# Designing a minibinder for the YigI thioesterase: a candidate-by-candidate review

This site poses a mixed problem. Greasy and aromatic side chains sit among several arginines and lysines, beside a strand whose backbone is free to pair. A binder must cover the grease, answer the positive charge and satisfy that backbone at once.

The target is the medium/long-chain acyl-CoA thioesterase YigI from Pseudomonadota, and the binder is an 87-residue minibinder. Every structure, gain, loss and tie described here is a computational estimate, not a measurement.

Target sequence: MSYEIPDAPPAGFKLVDFARGRPEPTFNTHVGNMYVRRGEKGTRDEFVLAIRVQQNMCNPAGGLHGGMMMTVADLVGTMGGGYLAGLRKFLPTVSMTCDFVAPARVGDWVEGRAELVRQTRTLLFTNIYLTVGEEKILRASSIAKIPSGDSFSFAKG

Starting binder sequence: GIDVEALLDEGVIDRLFSDPNLKRLAKKALKALKVAHKNRDGDPKAAVKKAMEALEELMDAFDAKPVWSIDILNYMDDMRDYLESLQ

Predicted structure:
Amino acid sequence: MSYEIPDAPPAGFKLVDFARGRPEPTFNTHVGNMYVRRGEKGTRDEFVLAIRVQQNMCNPAGGLHGGMMMTVADLVGTMGGGYLAGLRKFLPTVSMTCDFVAPARVGDWVEGRAELVRQTRTLLFTNIYLTVGEEKILRASSIAKIPSGDSFSFAKG
Amino acid sequence: GIDVEALLDEGVIDRLFSDPNLKRLAKKALKALKVAHKNRDGDPKAAVKKAMEALEELMDAFDAKPVWSIDILNYMDDMRDYLESLQ
């Protein structure tokens, strides 16, 4: 028997290139494909990060693993929050609190959206929601560090 | 500010771009940007115009791909911002 789930994303979503032309695997390249859709500035759909739930993302009870939900939420907060804030820097997470409010299952399309709460000189505060359709499965809040200086995150390694 | 030394480093392109066509277009844009940079204390306008055209070609080609990269978007935005600063 096999658990084959279509990997093609809905229209408008693009596969995130976490490899960045490098052969070395990272956590981001290992956990499964993630997708981004960009929308109209100022709308709730300005930045959407998404996954198609695969079998390897699930706990033994068959639900999307809480750790995988946290992984998606973390990236929504840093990538999404950073994108919405116009920040061109790597944003390490300082703190994140998650509420797991409903399950998701293999084959579900999970979408994650960030809401900027506040940007200071050194910190970015975001709210995060993961949904399947219109059903919220996770809410979270995060604080990320805005690094000082002029260095850019691209290509360092 | 923009780290111009990093922006001018051709090695960045090899690390950011895996697609051969995007890599070619990025190197074309960087070559044009280097000319604009060389002329920055004189009259860079013609060089800036050429670099902007090359950058737009790269941006269009990237937007047509089914792959998204924040690092590539940031790189292209930094090129544009630097070129605008020379006008």

In the starting model, the binder's loop at Lys65–Trp68 runs along target Lys14–Asp17, with Trp68 buried among target Val16, Val36, Arg38, Phe47 and Met79. Asp63 pairs with target Arg38, Asp71 with target Arg20, and Asp78 and Asp81 with target Arg88. Binder helix 2 rests on target Phe154. This design is the first parent.

## 1. Val12Thr, Trp68Phe, Asp71Met

Val12 touches target Phe154, Trp68 fills the greasy pocket described above, and Asp71 forms a salt bridge with target Arg20. The triple candidate ranks worse than the parent, which stays. The model finds no reliable placement for it, so there are no new contacts to read. Losing the charge pair with Arg20 may contribute, but the three substitutions cannot be separated.

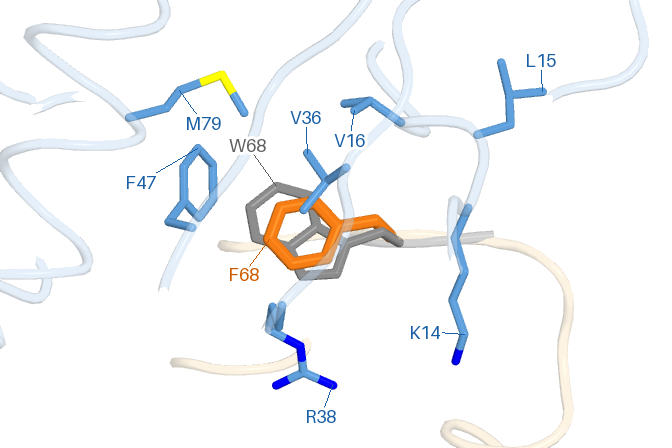
Trp68Phe, one of the three substitutions, laid onto the parent's pose: old side chain gray, new one orange, and target residues, including Val36, Arg38, Phe47 and Met79, blue. Here and below, any dashes link polar atoms that lie close in one sampled model; the description keeps to bonds found in a majority of the models.

## 2. Asp63Glu, Pro66Leu

Asp63, near the end of helix 4, bonds through its backbone to target Lys14 and pairs by charge with target Arg38. Pro66, in the loop, shares a backbone hydrogen bond with target Leu15. Predicted affinity decreases, and the parent is kept. The binding pose is again uncertain. Glutamate preserves the negative charge, so charge loss is not the explanation; the contacts offer no other.

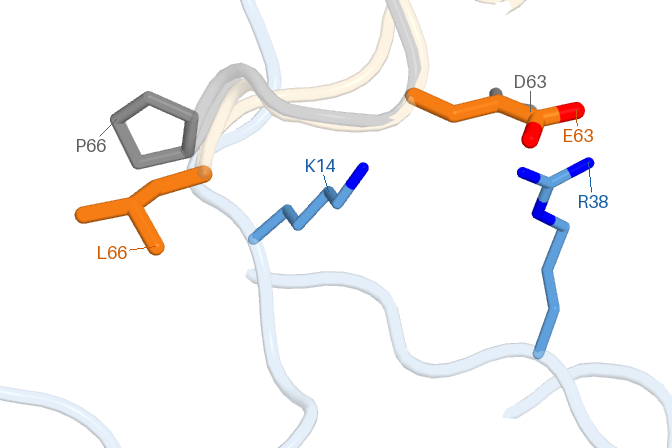
Asp63Glu and Pro66Leu laid onto the parent's pose, with target Lys14 and Arg38.

## 3. Leu16Ile

Leu16 lies on helix 2 against target Phe154. The candidate scores level with the parent, which is retained. Ile16 still touches Phe154, as expected when one greasy side chain replaces another of the same size.

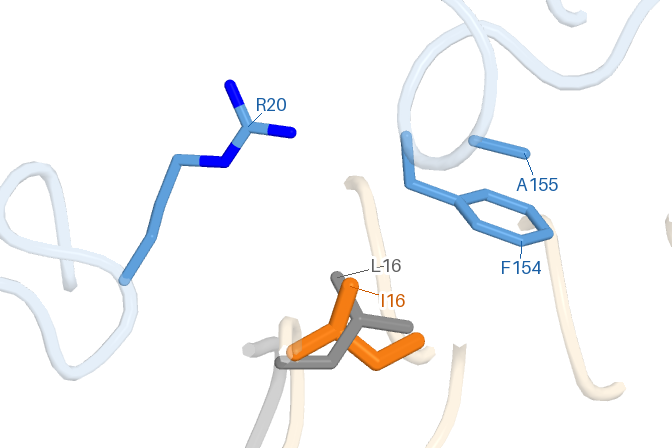
Leu16Ile, with target Arg20, Phe154 and Ala155.

## 4. Leu73Met, Asp77Arg

Both residues are on helix 5: Leu73 rests on target Arg38, and Asp77 on target Arg88. This candidate is inferior by the score, so the parent remains. No dependable pose emerges. Arg77 would place positive charge near Arg88, a plausible source of repulsion, though Leu73Met changes at the same time.

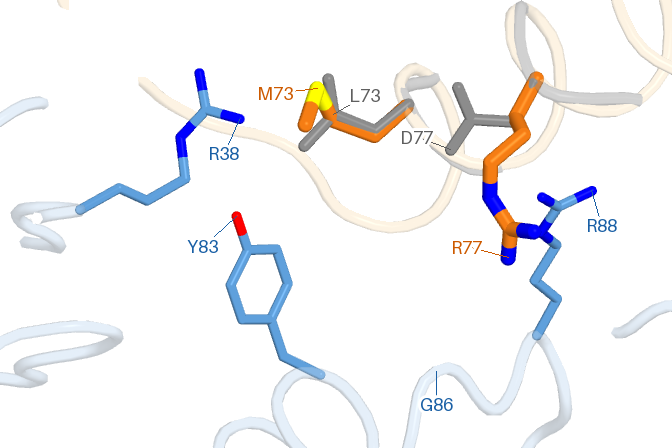
Leu73Met and Asp77Arg laid onto the parent's pose, with target Arg38, Tyr83, Gly86 and Arg88.

## 5. Asn74Trp, Asp77Met

Asn74 and Asp77 both lie against target Arg88 from helix 5. With this pair, predicted affinity increases by a large margin, and the candidate becomes the new parent. Trp74 covers target Arg88 and Lys89, while Met77 reaches target Tyr83 as well as Arg88. The whole pose shifts, and Trp68 gives up target Val16, Phe47 and Met79. The likely gain is broader nonpolar and aromatic cover, but the two substitutions share the credit.

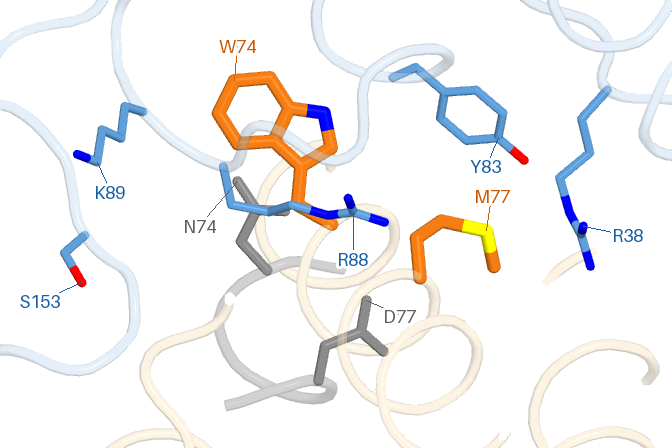
Asn74Trp and Asp77Met, with target Arg38, Tyr83, Arg88, Lys89 and Ser153.

## 6. Trp74Tyr, Glu84Pro

Trp74 covers target Arg88 and Lys89; Glu84, farther along helix 5, forms a salt bridge with target Lys41. The result is a near tie, and the parent holds its place. Tyr74 keeps Arg88 and exchanges Lys89 for target Phe152, while Pro84 has no lasting contact. An aromatic ring survives at position 74, which may help explain the small net effect.

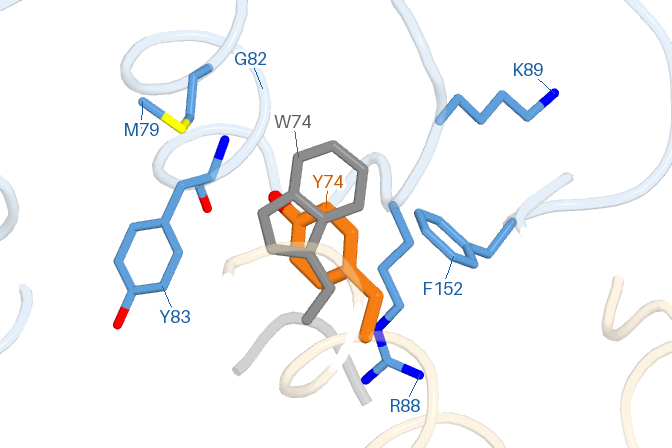
Trp74Tyr, with target Met79, Gly82, Tyr83, Arg88, Lys89 and Phe152.

## 7. Ala6Val, Val12Tyr, Lys65Glu

Ala6 touches target Ala155, Val12 touches target Phe154, and the backbone of Lys65 bonds to target Lys14. The candidate ranks about even with the parent, which is not replaced. Val6 and Tyr12 lose their steady contacts, whereas Glu65 keeps its bond. That bond comes from the backbone, so it can persist when the side chain changes.

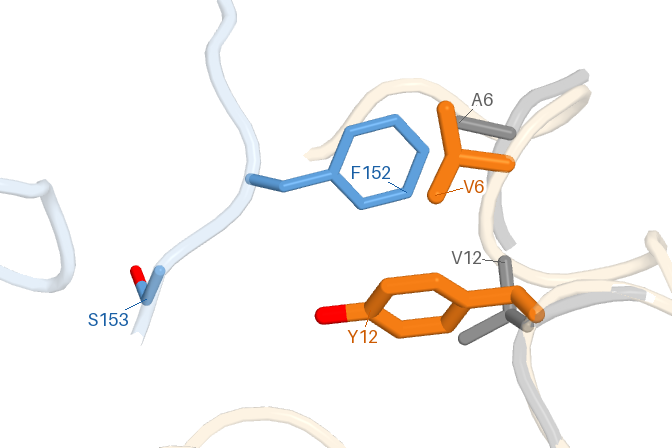
Ala6Val and Val12Tyr, with the old binder laid onto the new pose, and target Phe152 and Ser153.

## 8. Met59Thr, Lys65Tyr

Met59, on helix 4, only grazes target Arg38; Lys65 again contributes its backbone bond to target Lys14. By the score there is little to choose between candidate and parent, so the parent stays. Thr59 makes no stable contact, and Tyr65 retains the backbone bond. Neither starting side chain appears to carry much of the interface.

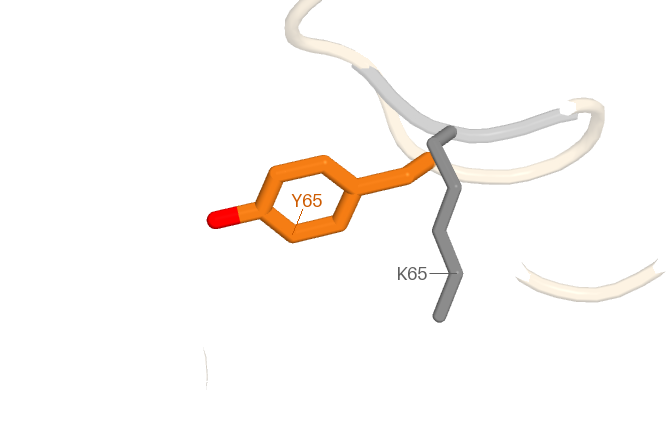
Lys65Tyr, where no target residue is close enough to be drawn.

## 9. Val12Thr

Val12 lies against target Phe154, and here it changes alone. The candidate ranks better and becomes the parent. Thr12 shows no steady contact in this model, so the contacts do not explain the gain. A smaller need to bury a greasy side chain is one possibility.

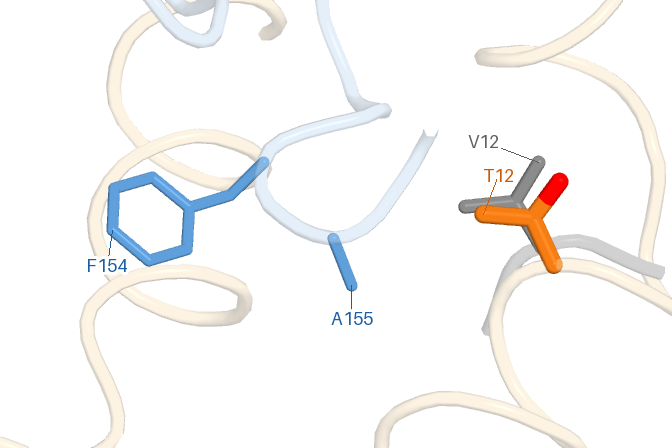
Val12Thr, with target Phe154 and Ala155.

## 10. Asp63Ala

Asp63 pairs with target Arg38, and its backbone bonds to target Lys14. Predicted affinity decreases sharply, leaving the parent in place. The model no longer settles on a trustworthy pose. As a single substitution, this is clear evidence within the predictions that position 63 matters, probably because alanine cannot answer Arg38's charge.

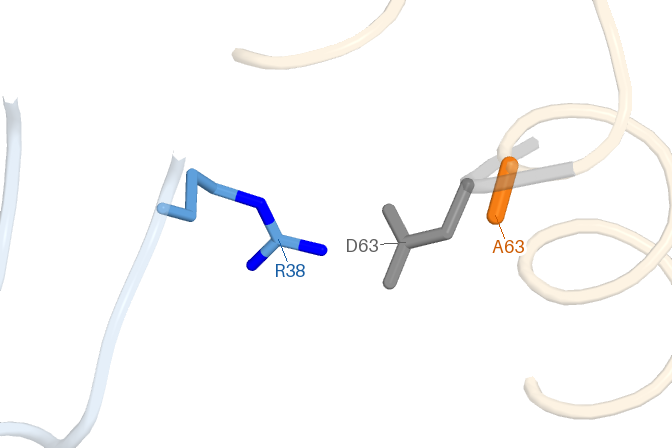
Asp63Ala, with target Arg38.

## 11. Pro66Ile, Ile70Tyr

Pro66 shares its backbone bond with target Leu15, and Ile70, at the start of helix 5, touches target Val16 and Met79. The candidate is far inferior by the score, and the parent is unchanged. Its placement is unreliable. Tyrosine's larger, more polar side chain may suit Ile70's greasy surroundings poorly, but Pro66Ile could equally be responsible.

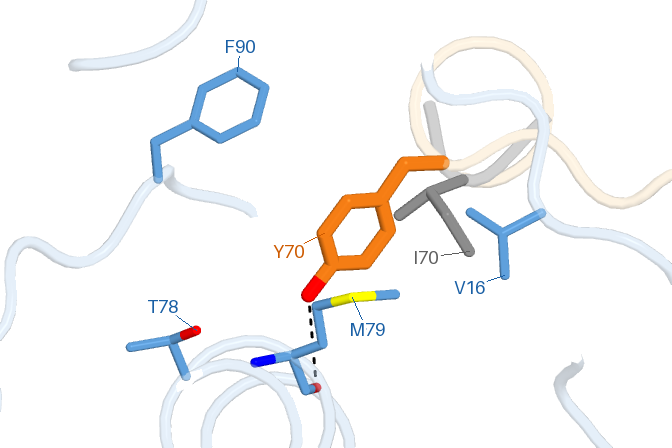
Ile70Tyr, with target Val16, Thr78, Met79 and Phe90.

## 12. Val67Leu, Arg80Leu

Val67 touches target Leu15 and Asp17 from the loop. Arg80, on helix 5, sits near the like charges of target Lys41 and Arg88. This pair ranks much worse, and the parent survives. No firm pose is found. Removing Arg80's charge should ease repulsion, so the listed contacts do not account for the loss.

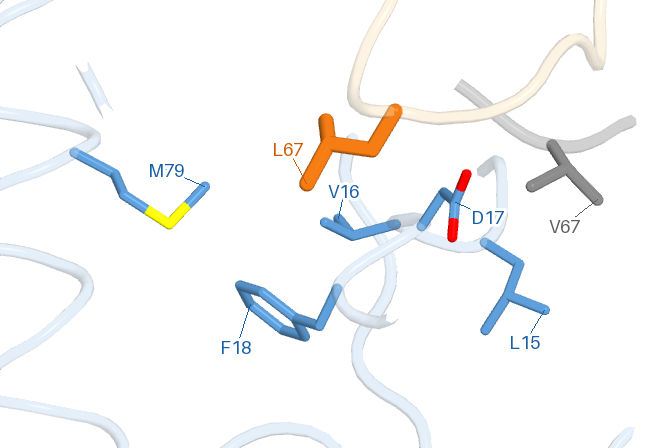
Val67Leu laid onto the parent's pose, with target Leu15, Val16, Asp17, Phe18 and Met79.

## 13. Val67Thr, Trp68Phe

Val67 touches target Leu15 and Asp17. Trp68 covers target Lys14, Val36 and Arg38 and shares backbone bonds with Leu15 and Asp17. The candidate is superior by the score and becomes the parent. Phe68 keeps those backbone bonds and lies against target Val36, Arg38 and Phe47; Thr67 makes only light contact. A smaller aromatic ring may fit this pocket better, though Val67Thr may also contribute.

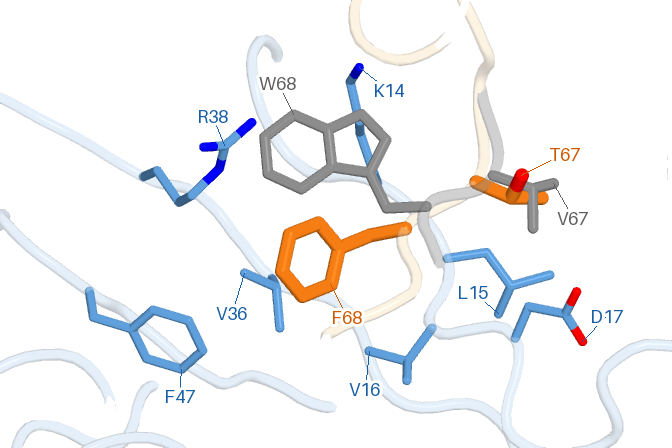
Val67Thr and Trp68Phe, with target Lys14, Leu15, Val16, Asp17, Val36, Arg38 and Phe47.

## 14. Asp3Asn, Leu73Phe

Asp3 lies close to target Asp150, a like charge, and Leu73 touches target Arg38 and Tyr83. Predicted affinity decreases, so the parent carries on. Asn3 and Phe73 keep their predecessors' partners, but elsewhere Arg15 loses target Ala155 and Phe68 loses target Phe47. Easing the repulsion at Asp150 brings no net benefit here, and the local contacts do not say why.

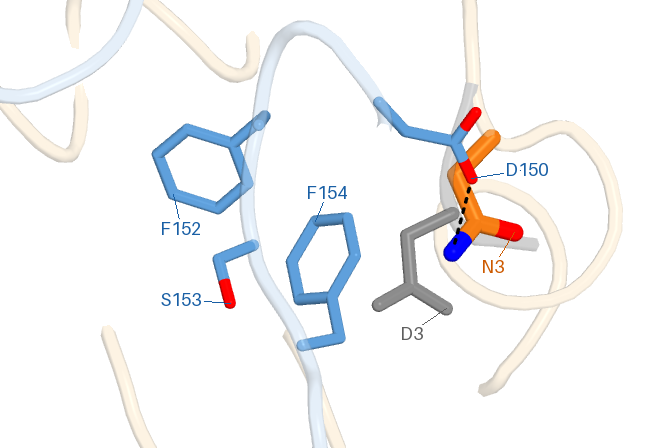
Asp3Asn, with target Asp150, Phe152, Ser153 and Phe154.

## 15. Asp63Glu, Pro66Asp, Asp71Gln

Asp63 pairs with target Arg38, Pro66 shares a backbone bond with target Leu15, and Asp71 forms a salt bridge with target Arg20. The triple candidate ranks better and replaces the parent. Glu63 now pairs with both Lys14 and Arg38, and Asp66 keeps the Leu15 bond. Gln71 exchanges the salt bridge for a hydrogen bond to Arg20 and also touches target Phe90. Glutamate's extra length may help it serve two basic residues, but the credit remains shared.

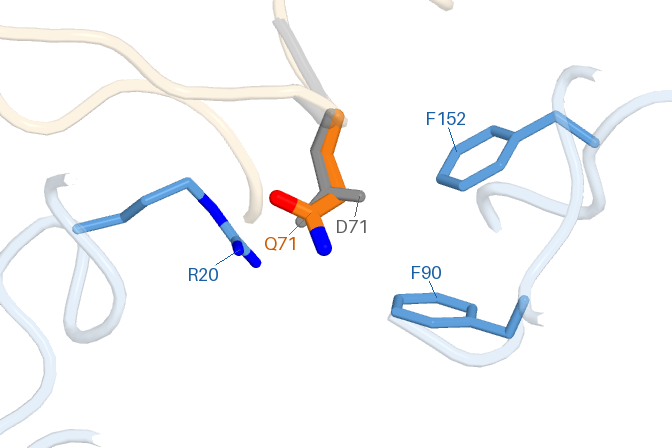
Asp71Gln, with target Arg20, Phe90 and Phe152.

## The final design

The last candidate is the best overall, with predicted affinity far above the starting design's and a confident modelled interface.

Final binder sequence: GIDVEALLDEGTIDRLFSDPNLKRLAKKALKALKVAHKNRDGDPKAAVKKAMEALEELMDAFEAKDTFSIQILWYMMDMRDYLESLQ

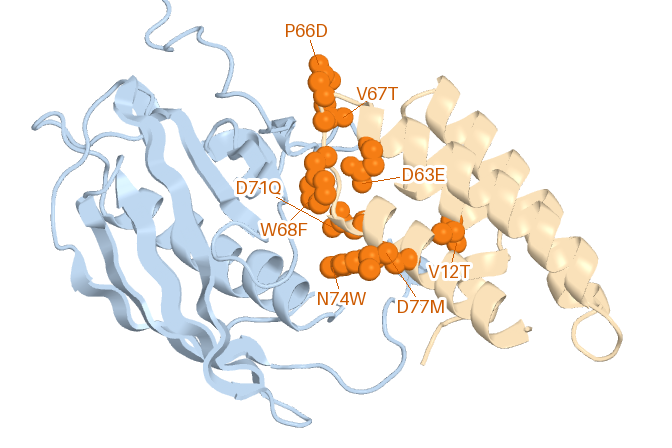
The whole final complex, with the target pale blue, the binder pale orange and side chains that differ from the start shown as orange spheres.

## What this target wants from a binder

The predictions favor an acid at position 63, facing target Lys14 and Arg38; alanine there is strongly disfavored. The loop at 65–68 should keep its backbone bonds to Lys14, Leu15 and Asp17. Position 65 tolerates varied side chains, while leucine or isoleucine at 66 appears only in losing pairs. At 68, an aromatic ring suits the pocket around Val36, Arg38 and Phe47, with phenylalanine favored alongside Thr67.

On helix 5, an aromatic residue at 74 and methionine at 77 cover the Arg88 surface, while Asp78 and Asp81, never varied, answer its charge. Arginine at 77 looks unwise. Glutamine at 71 can engage both Arg20 and Phe90; methionine there appears only in a losing combination. On helix 2, threonine is favored at 12, and leucine or isoleucine serves at 16 against Phe154. Where substitutions came together, these remain leads to test singly.